# Side-chain swaps in a minibinder against a DUF465 protein

The target was a DUF465 domain-containing protein from Alphaproteobacteria.

Target sequence: MTNEKFKKDVIELYEKLERDKELYKEFLEDEDKFLEARGFIPSEVKGLVNNIIDTRKNILKEVLEEQSAKLEKNN

Starting binder sequence: MSLEEEVEEFVRENPGLSVMELIRLFLEKQSIWVIREAFKSESPPGFRESLRRGFRELATLVDRVAREERARQ

Predicted structure:
């Protein structure tokens, strides 16, 4: 139950940061202060949120490059 | 509306795009949804691999639907 609420809160925060560039800039200015103001414990959340953002970027790039290579080869 | 139907509609709404352009745009459009689904996963292969699989499956679906739509022309 506590783990599920934590996961829900984290993914909701991630979605807000992805949808709102100004909010994301605010987050980047002072991650600890941003998180504390919203009721998070920075040491528990900061790394997880940044990891989700980075993982999405890297994996999407990987998949798109993979698909592009397949289409070039089969073209 | 099912995911396949969403892809069909997306492809029909964008008739001038290449297959690769369709894949790129649709995956970007659906990225938050894919992240959410991967994050829900509690069993292997874990978040990173679930995300990779989700994007791969989506890319495959767009590729198939786009090619089928063109074959009807």
């Amino acid at each position: 139950m506590t783990n599920e609420k934590f996961k829900k809160d984290v993914i909701e925060l991630y979605e807000k940061l992805e949808r709102d560039k100004e909010l994301y800039k605010e987050f980047l200015e002072d991650e600890d202060k941003f998180l504390e103001a919203r009721g998070f414990i920075p040491s528990e959340v900061k790394g997880l949120v940044n990891n989700i953002i980075d993982t999405r970027k890297n994996i999407l790039k990987e998949v798109l490059e993979e698909q592009s290579a397949k289409l070039e080869k089969n073209n | 509306m099912s995911l396949e139907e969403e892809v069909e509609e997306f492809v029909r709404e964008n008739p001038g795009l290449s297959v690769m352009e369709l894949i790129r745009l649709f995956l970007e459009k659906q990225s938050i949804w894919v992240i959410r689904e991967a994050f829900k996963s509690e069993s292997p292969p874990g978040f990173r691999e679930s995300l990779r699989r989700g994007f791969r499956e989506l890319a495959t679906l767009v590729d198939r639907v786009a090619r089928e739509e063109r074959a009807r022309q």

All structures and binding outcomes described here were computed, and none was measured experimentally.

## Step 1: R24L

Leucine replaced Arg24, which lay against target Leu64 from the binder's second helix. Binding was predicted to fall sharply relative to the starting design, which remained the current lead. The variant could not be placed reliably on the target, leaving no contacts to explain the loss.

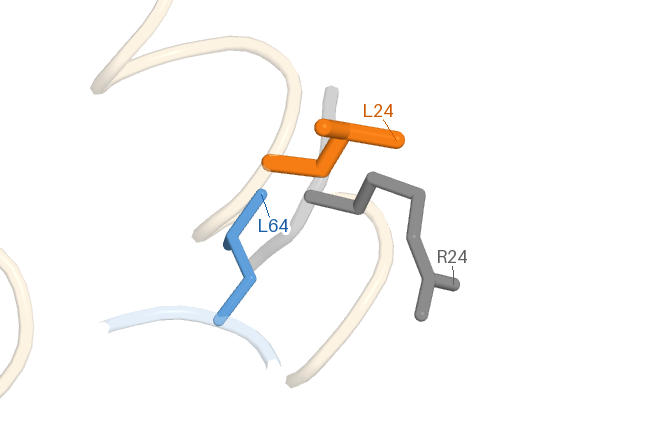
R24L beside target Leu64, with the old side chain gray, the new one orange and the target blue. In every panel, a dashed line is a polar contact in that particular model; the text counts only contacts that most of the models share.

## Step 2: R56L

In helix 3, binder Arg56 touched target Val63 and formed a salt bridge with Glu66. With leucine there, predicted binding deteriorated. Leucine kept the Val63 contact but could not pair with the glutamate, a likely reason for the decline. Binder Arg52 also stopped packing against target Glu62.

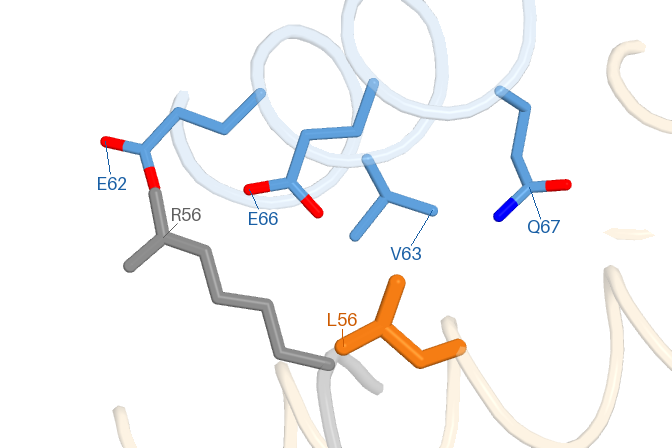
R56L with target Glu62, Val63, Glu66 and Gln67.

## Step 3: F55M

Binder Phe55, resting on target Leu60 and Val63 from helix 3, became methionine. The modelled grip loosened. Methionine retained both partners and also reached target Arg56 and Ile59, suggesting that a rigid ring suited this hydrophobic patch better than a flexible chain with wider reach.

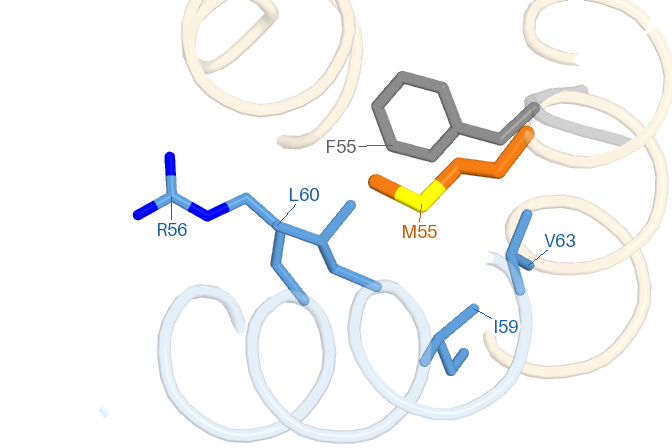
F55M with target Arg56, Ile59, Leu60 and Val63.

## Step 4: R24M

This swap put methionine in place of binder Arg24, next to target Leu64. The variant was predicted to hold the target less well, although the Leu64 contact survived. Since both hydrophobic replacements fared poorly, arginine's charge or polarity may have mattered in a way the contacts did not reveal.

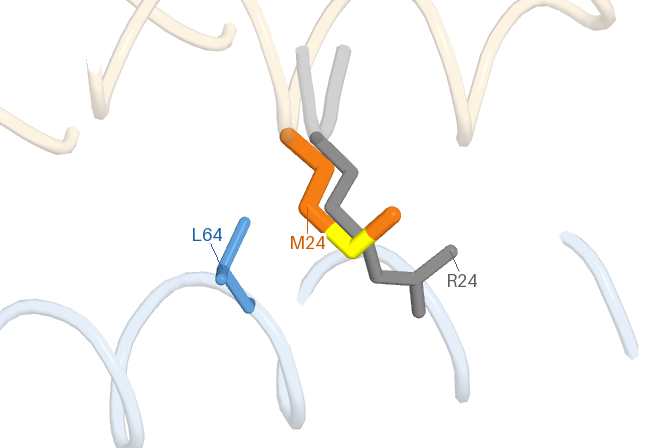
R24M beside target Leu64.

## Step 5: I23Y

Binder Ile23 in helix 2, which only grazed target Leu64 and Gln67, was changed to tyrosine. Expected binding dropped steeply, and no dependable bound arrangement emerged. The bulky ring may not have fitted the available space.

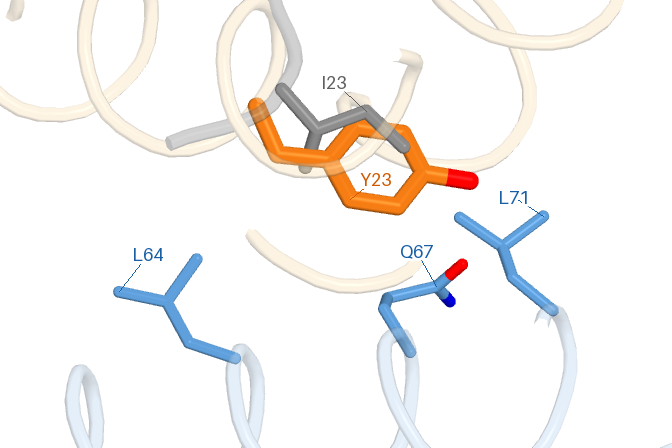
I23Y laid onto the earlier design's pose, with target Leu64, Gln67 and Leu71.

## Step 6: F39V

Valine replaced binder Phe39, a helix 2 residue that contacted target Lys7, Ile11 and Ile52. Relative to the current lead, computed binding worsened. Valine kept only Ile11, probably being too short to span the surface that the ring had covered.

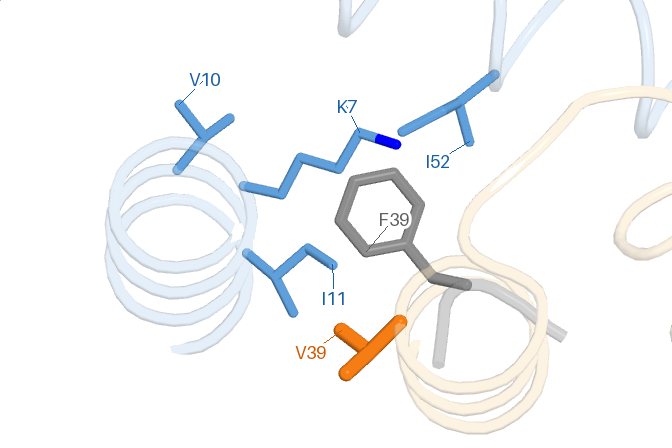
F39V with target Lys7, Val10, Ile11 and Ile52.

## Step 7: L51E

Binder Leu51 in helix 3, nestled against target Thr55, Arg56 and Ile59, became glutamate. The swap greatly weakened the predicted grip, and the binder's placement became uncertain. Burying a carboxylate beside target Ile59 probably cost more than the nearby arginine could repay.

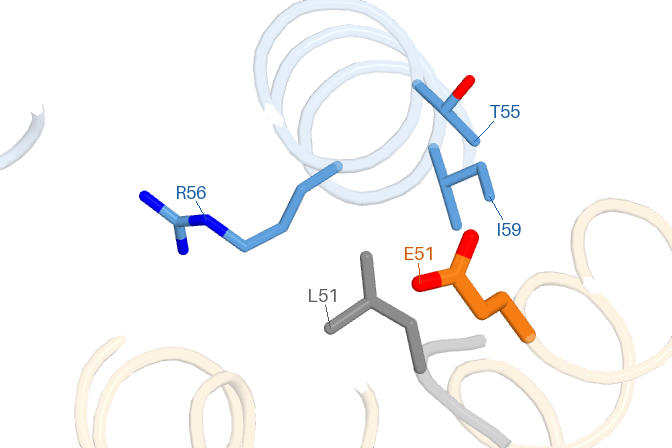
L51E with target Thr55, Arg56 and Ile59.

## Step 8: S31A

Ser31, in the binder's second helix, formed a hydrogen bond with target Arg56. With alanine instead, the binder was expected to grip less firmly. Alanine still touched the arginine but had no hydroxyl, so the missing hydrogen bond was the likely cause.

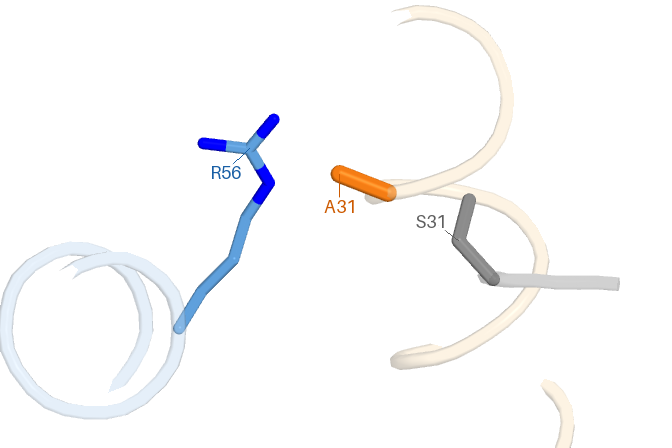
S31A beside target Arg56.

## Step 9: E28W

Tryptophan replaced binder Glu28, which brushed target Arg56 and Leu60 from helix 2. Binding was predicted to fall by a wide margin. The indole lay against target Arg56 and some contacts formed elsewhere, but binder Phe47, Leu51 and Ala59 lost their packing against target Ile52, Arg56 and Gln67, respectively. The large ring may have shifted the binder and unseated helix 3.

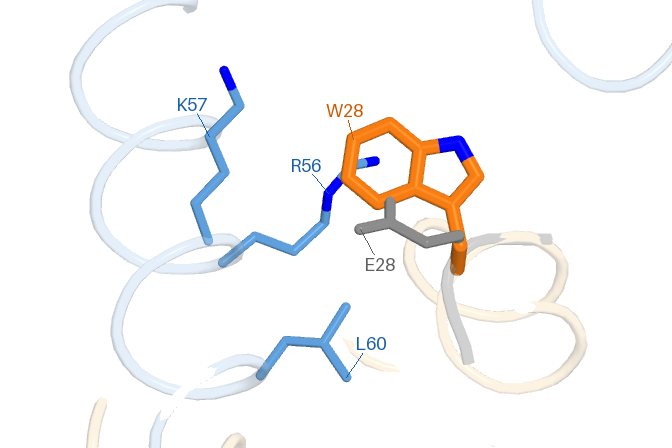
E28W with the old binder laid onto the new pose, showing target Arg56, Lys57 and Leu60.

## Step 10: R52I

Binder Arg52 in helix 3 leaned on target Ile59 and Glu62, forming a salt bridge with the latter. On its replacement by isoleucine, modelled binding declined. Only the Ile59 contact remained at this position, though this step alone could not separate the loss of arginine from the effect of adding a branched hydrophobic group.

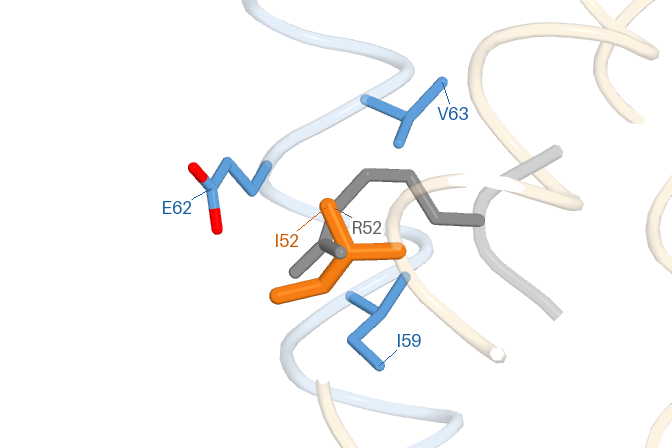
R52I with target Ile59, Glu62 and Val63.

## Step 11: R56H

Histidine took the place of binder Arg56, the neighbor of target Val63 and charge partner of Glu66. The computed hold slackened. Histidine touched both residues and hydrogen-bonded to target Glu66 and Gln67, while binder Arg52 gained a salt bridge to Glu66 and lost its packing against Glu62. As with leucine, the result suggested that a salt bridge made from position 56 itself was hard to replace.

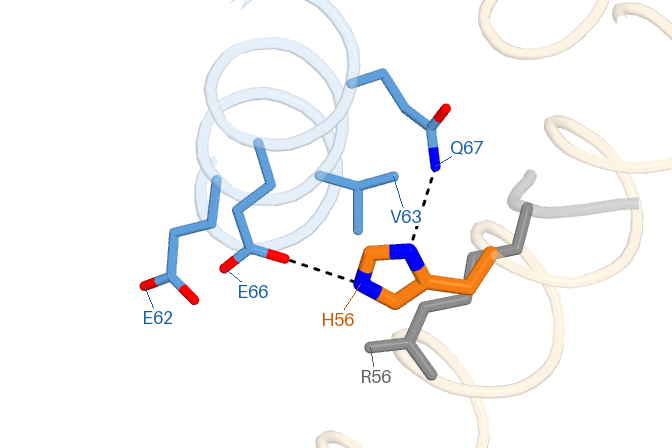
R56H with target Glu62, Val63, Glu66 and Gln67.

## Step 12: A59L

Binder Ala59, in helix 3 against target Gln67, was enlarged to leucine. This variant was predicted to bind less well. Leucine kept Gln67 and reached target Leu71, but binder Met20 lost contact with target Leu64 and Gln67, so the extra bulk probably displaced a useful neighbor.

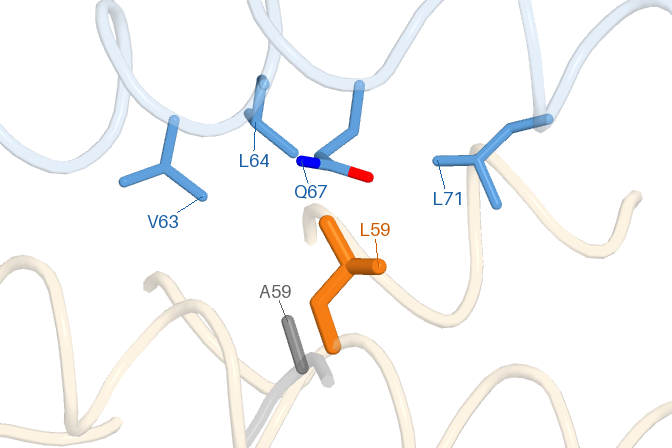
A59L with target Val63, Leu64, Gln67 and Leu71.

## Step 13: W33E

Glutamate replaced binder Trp33, a helix 2 residue with no consistent target contact. Binding was expected to rise, and the variant became the current lead. Glu33 lightly touched target Arg19, which now also lay near the like-charged binder Arg36. An acidic group plausibly suited these positive surroundings better than an unengaged aromatic ring.

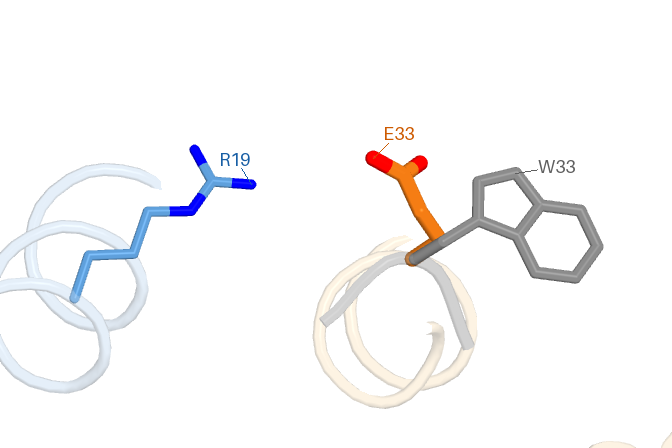
W33E beside target Arg19.

## Step 14: R52A

With W33E carried forward, binder Arg52 was trimmed to alanine, removing the side chain that met target Ile59 and Glu62. Predicted binding persisted about unchanged, and the current lead was kept. Alanine only skimmed target Ile59 and Val63, implying that the Glu62 salt bridge was dispensable here.

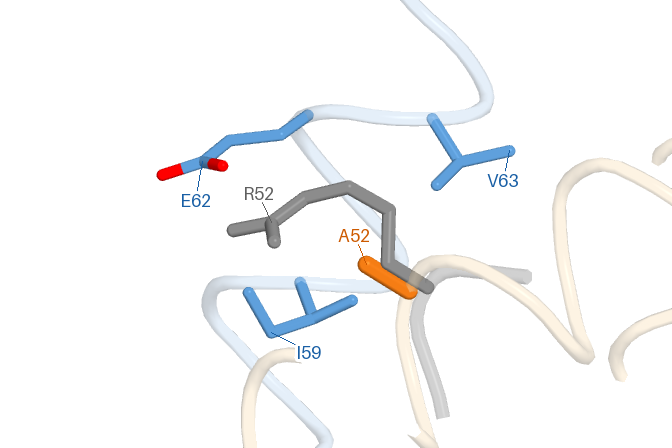
R52A with target Ile59, Glu62 and Val63.

## Step 15: R52M

The same binder arginine, against target Ile59 and Glu62, was next changed to methionine. The modelled grip loosened, and the swap was dropped. Methionine touched both residues without a salt bridge. Because alanine had been tolerated, the losses with methionine and isoleucine may have reflected the cost of a larger nonpolar group beside target Glu62.

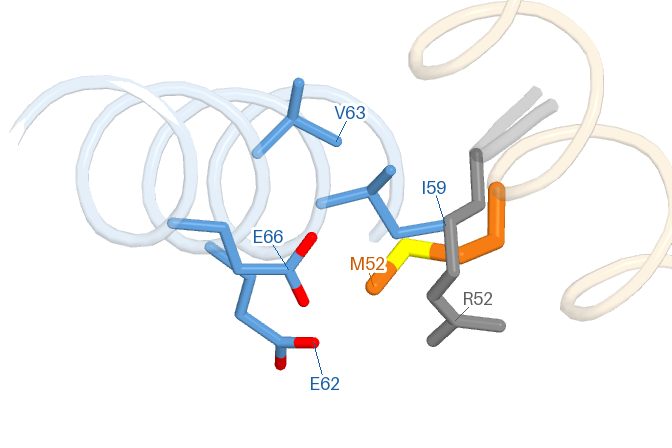
R52M with target Ile59, Glu62, Val63 and Glu66.

## Step 16: T60N

Binder Thr60 in helix 3, which had no lasting partner on the target, became asparagine. The variant was predicted to grip about as well as the current lead and was not adopted. Asn60 hydrogen-bonded to target Lys70, but such a peripheral bond may have offered little advantage over bonding to water.

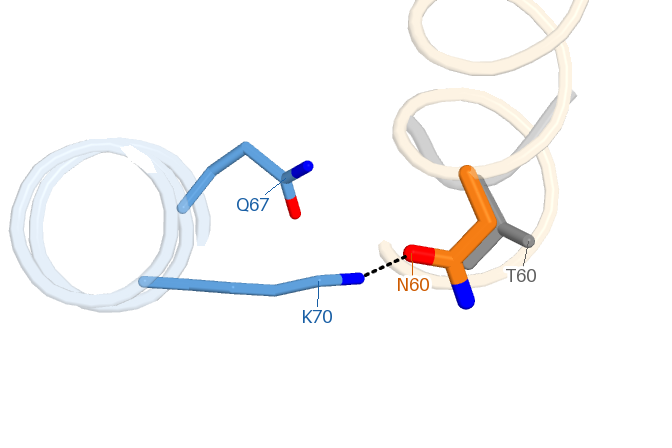
T60N with target Gln67 and Lys70.

## Step 17: I35V

Binder Ile35, which sat against target Tyr14 and Arg56 from helix 2, was shortened to valine. Computed binding rose, and the swap joined W33E in the current lead. Valine had the same partners, so the contacts did not explain the gain, although the smaller side chain may have fitted more easily.

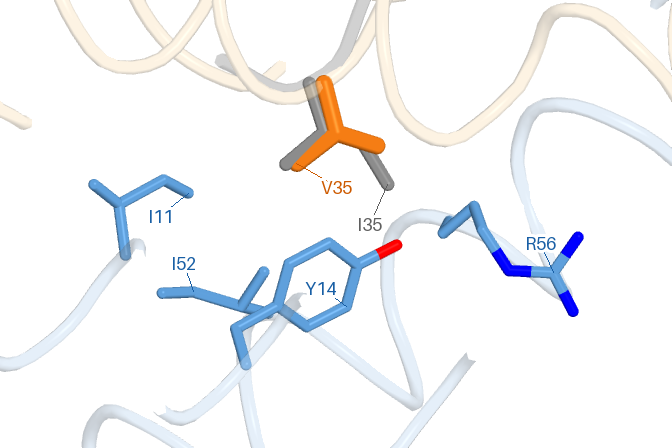
I35V with target Ile11, Tyr14, Ile52 and Arg56.

## Step 18: K40L

Leucine replaced binder Lys40, a helix 2 residue in marginal contact with target Lys7. Relative to the current lead, predicted binding improved, and the swap was retained. Leu40 settled against target Lys7 and Ile11, and binder Arg36 also gained contact with Ile11. The swap probably extended the hydrophobic interface while removing a positive charge near the target lysine.

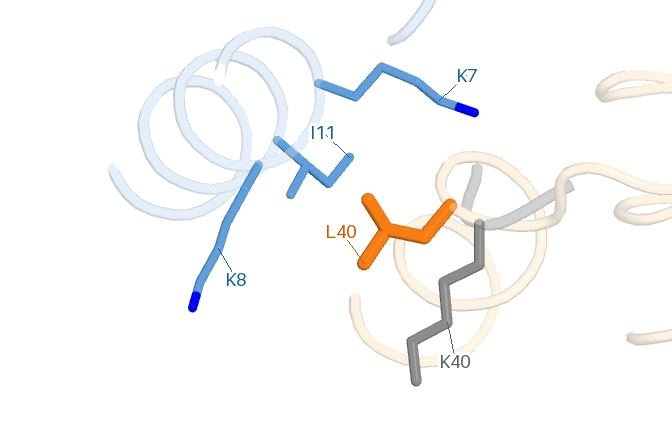
K40L with target Lys7, Lys8 and Ile11.

## W33E+I35V+K40L

The best design overall carried W33E+I35V+K40L. Its predicted binding was far better than that of the starting design, and its interface was modelled with confidence.

Final binder sequence: MSLEEEVEEFVRENPGLSVMELIRLFLEKQSIEVVREAFLSESPPGFRESLRRGFRELATLVDRVAREERARQ

In this complex, binder Glu33 formed a salt bridge with target Arg19. Binder Phe39 lay among target Lys7, Val10, Ile11, Leu48 and Ile52, and both it and binder Ser41 made backbone hydrogen bonds with Lys7.

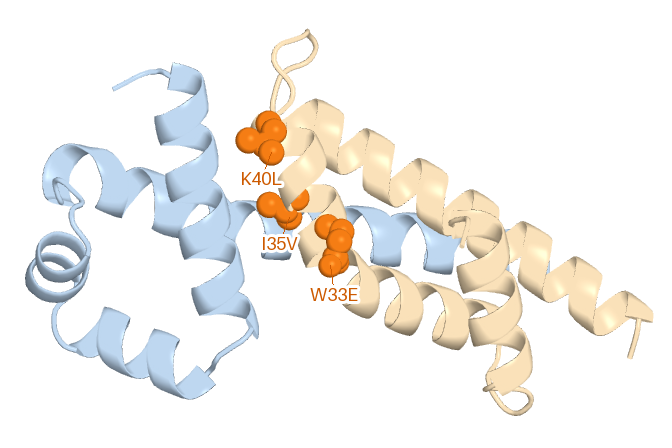
The final complex, with the target pale blue, the binder pale orange and the W33E+I35V+K40L side chains as orange spheres.

## What the predictions favored

The predictions favored a hydrophobic face built from binder helices 2 and 3. It relied on aromatic rings at positions 39 and 55, facing the target patches around Ile11 and Leu60, and on leucine at 51 against target Ile59. Leucine at binder position 40 extended that face, while valine at 35 and alanine at 59 were preferred to the larger residues compared with them.

Among polar binder residues, the predictions favored Ser31 for its hydrogen bond to target Arg56, Glu33 opposite target Arg19, and Arg56 opposite target Glu66. Arginine was also preferred at binder position 24, whereas position 52 accepted either arginine or alanine.

The swaps to avoid in the binder, on these predictions, were a charge at 51, bulky aromatics at 23 or 28, and sizable hydrophobic replacements for the arginines at 24, 52 and 56. Extra contacts alone were a poor guide, since several swaps reached new target residues and still lowered predicted binding.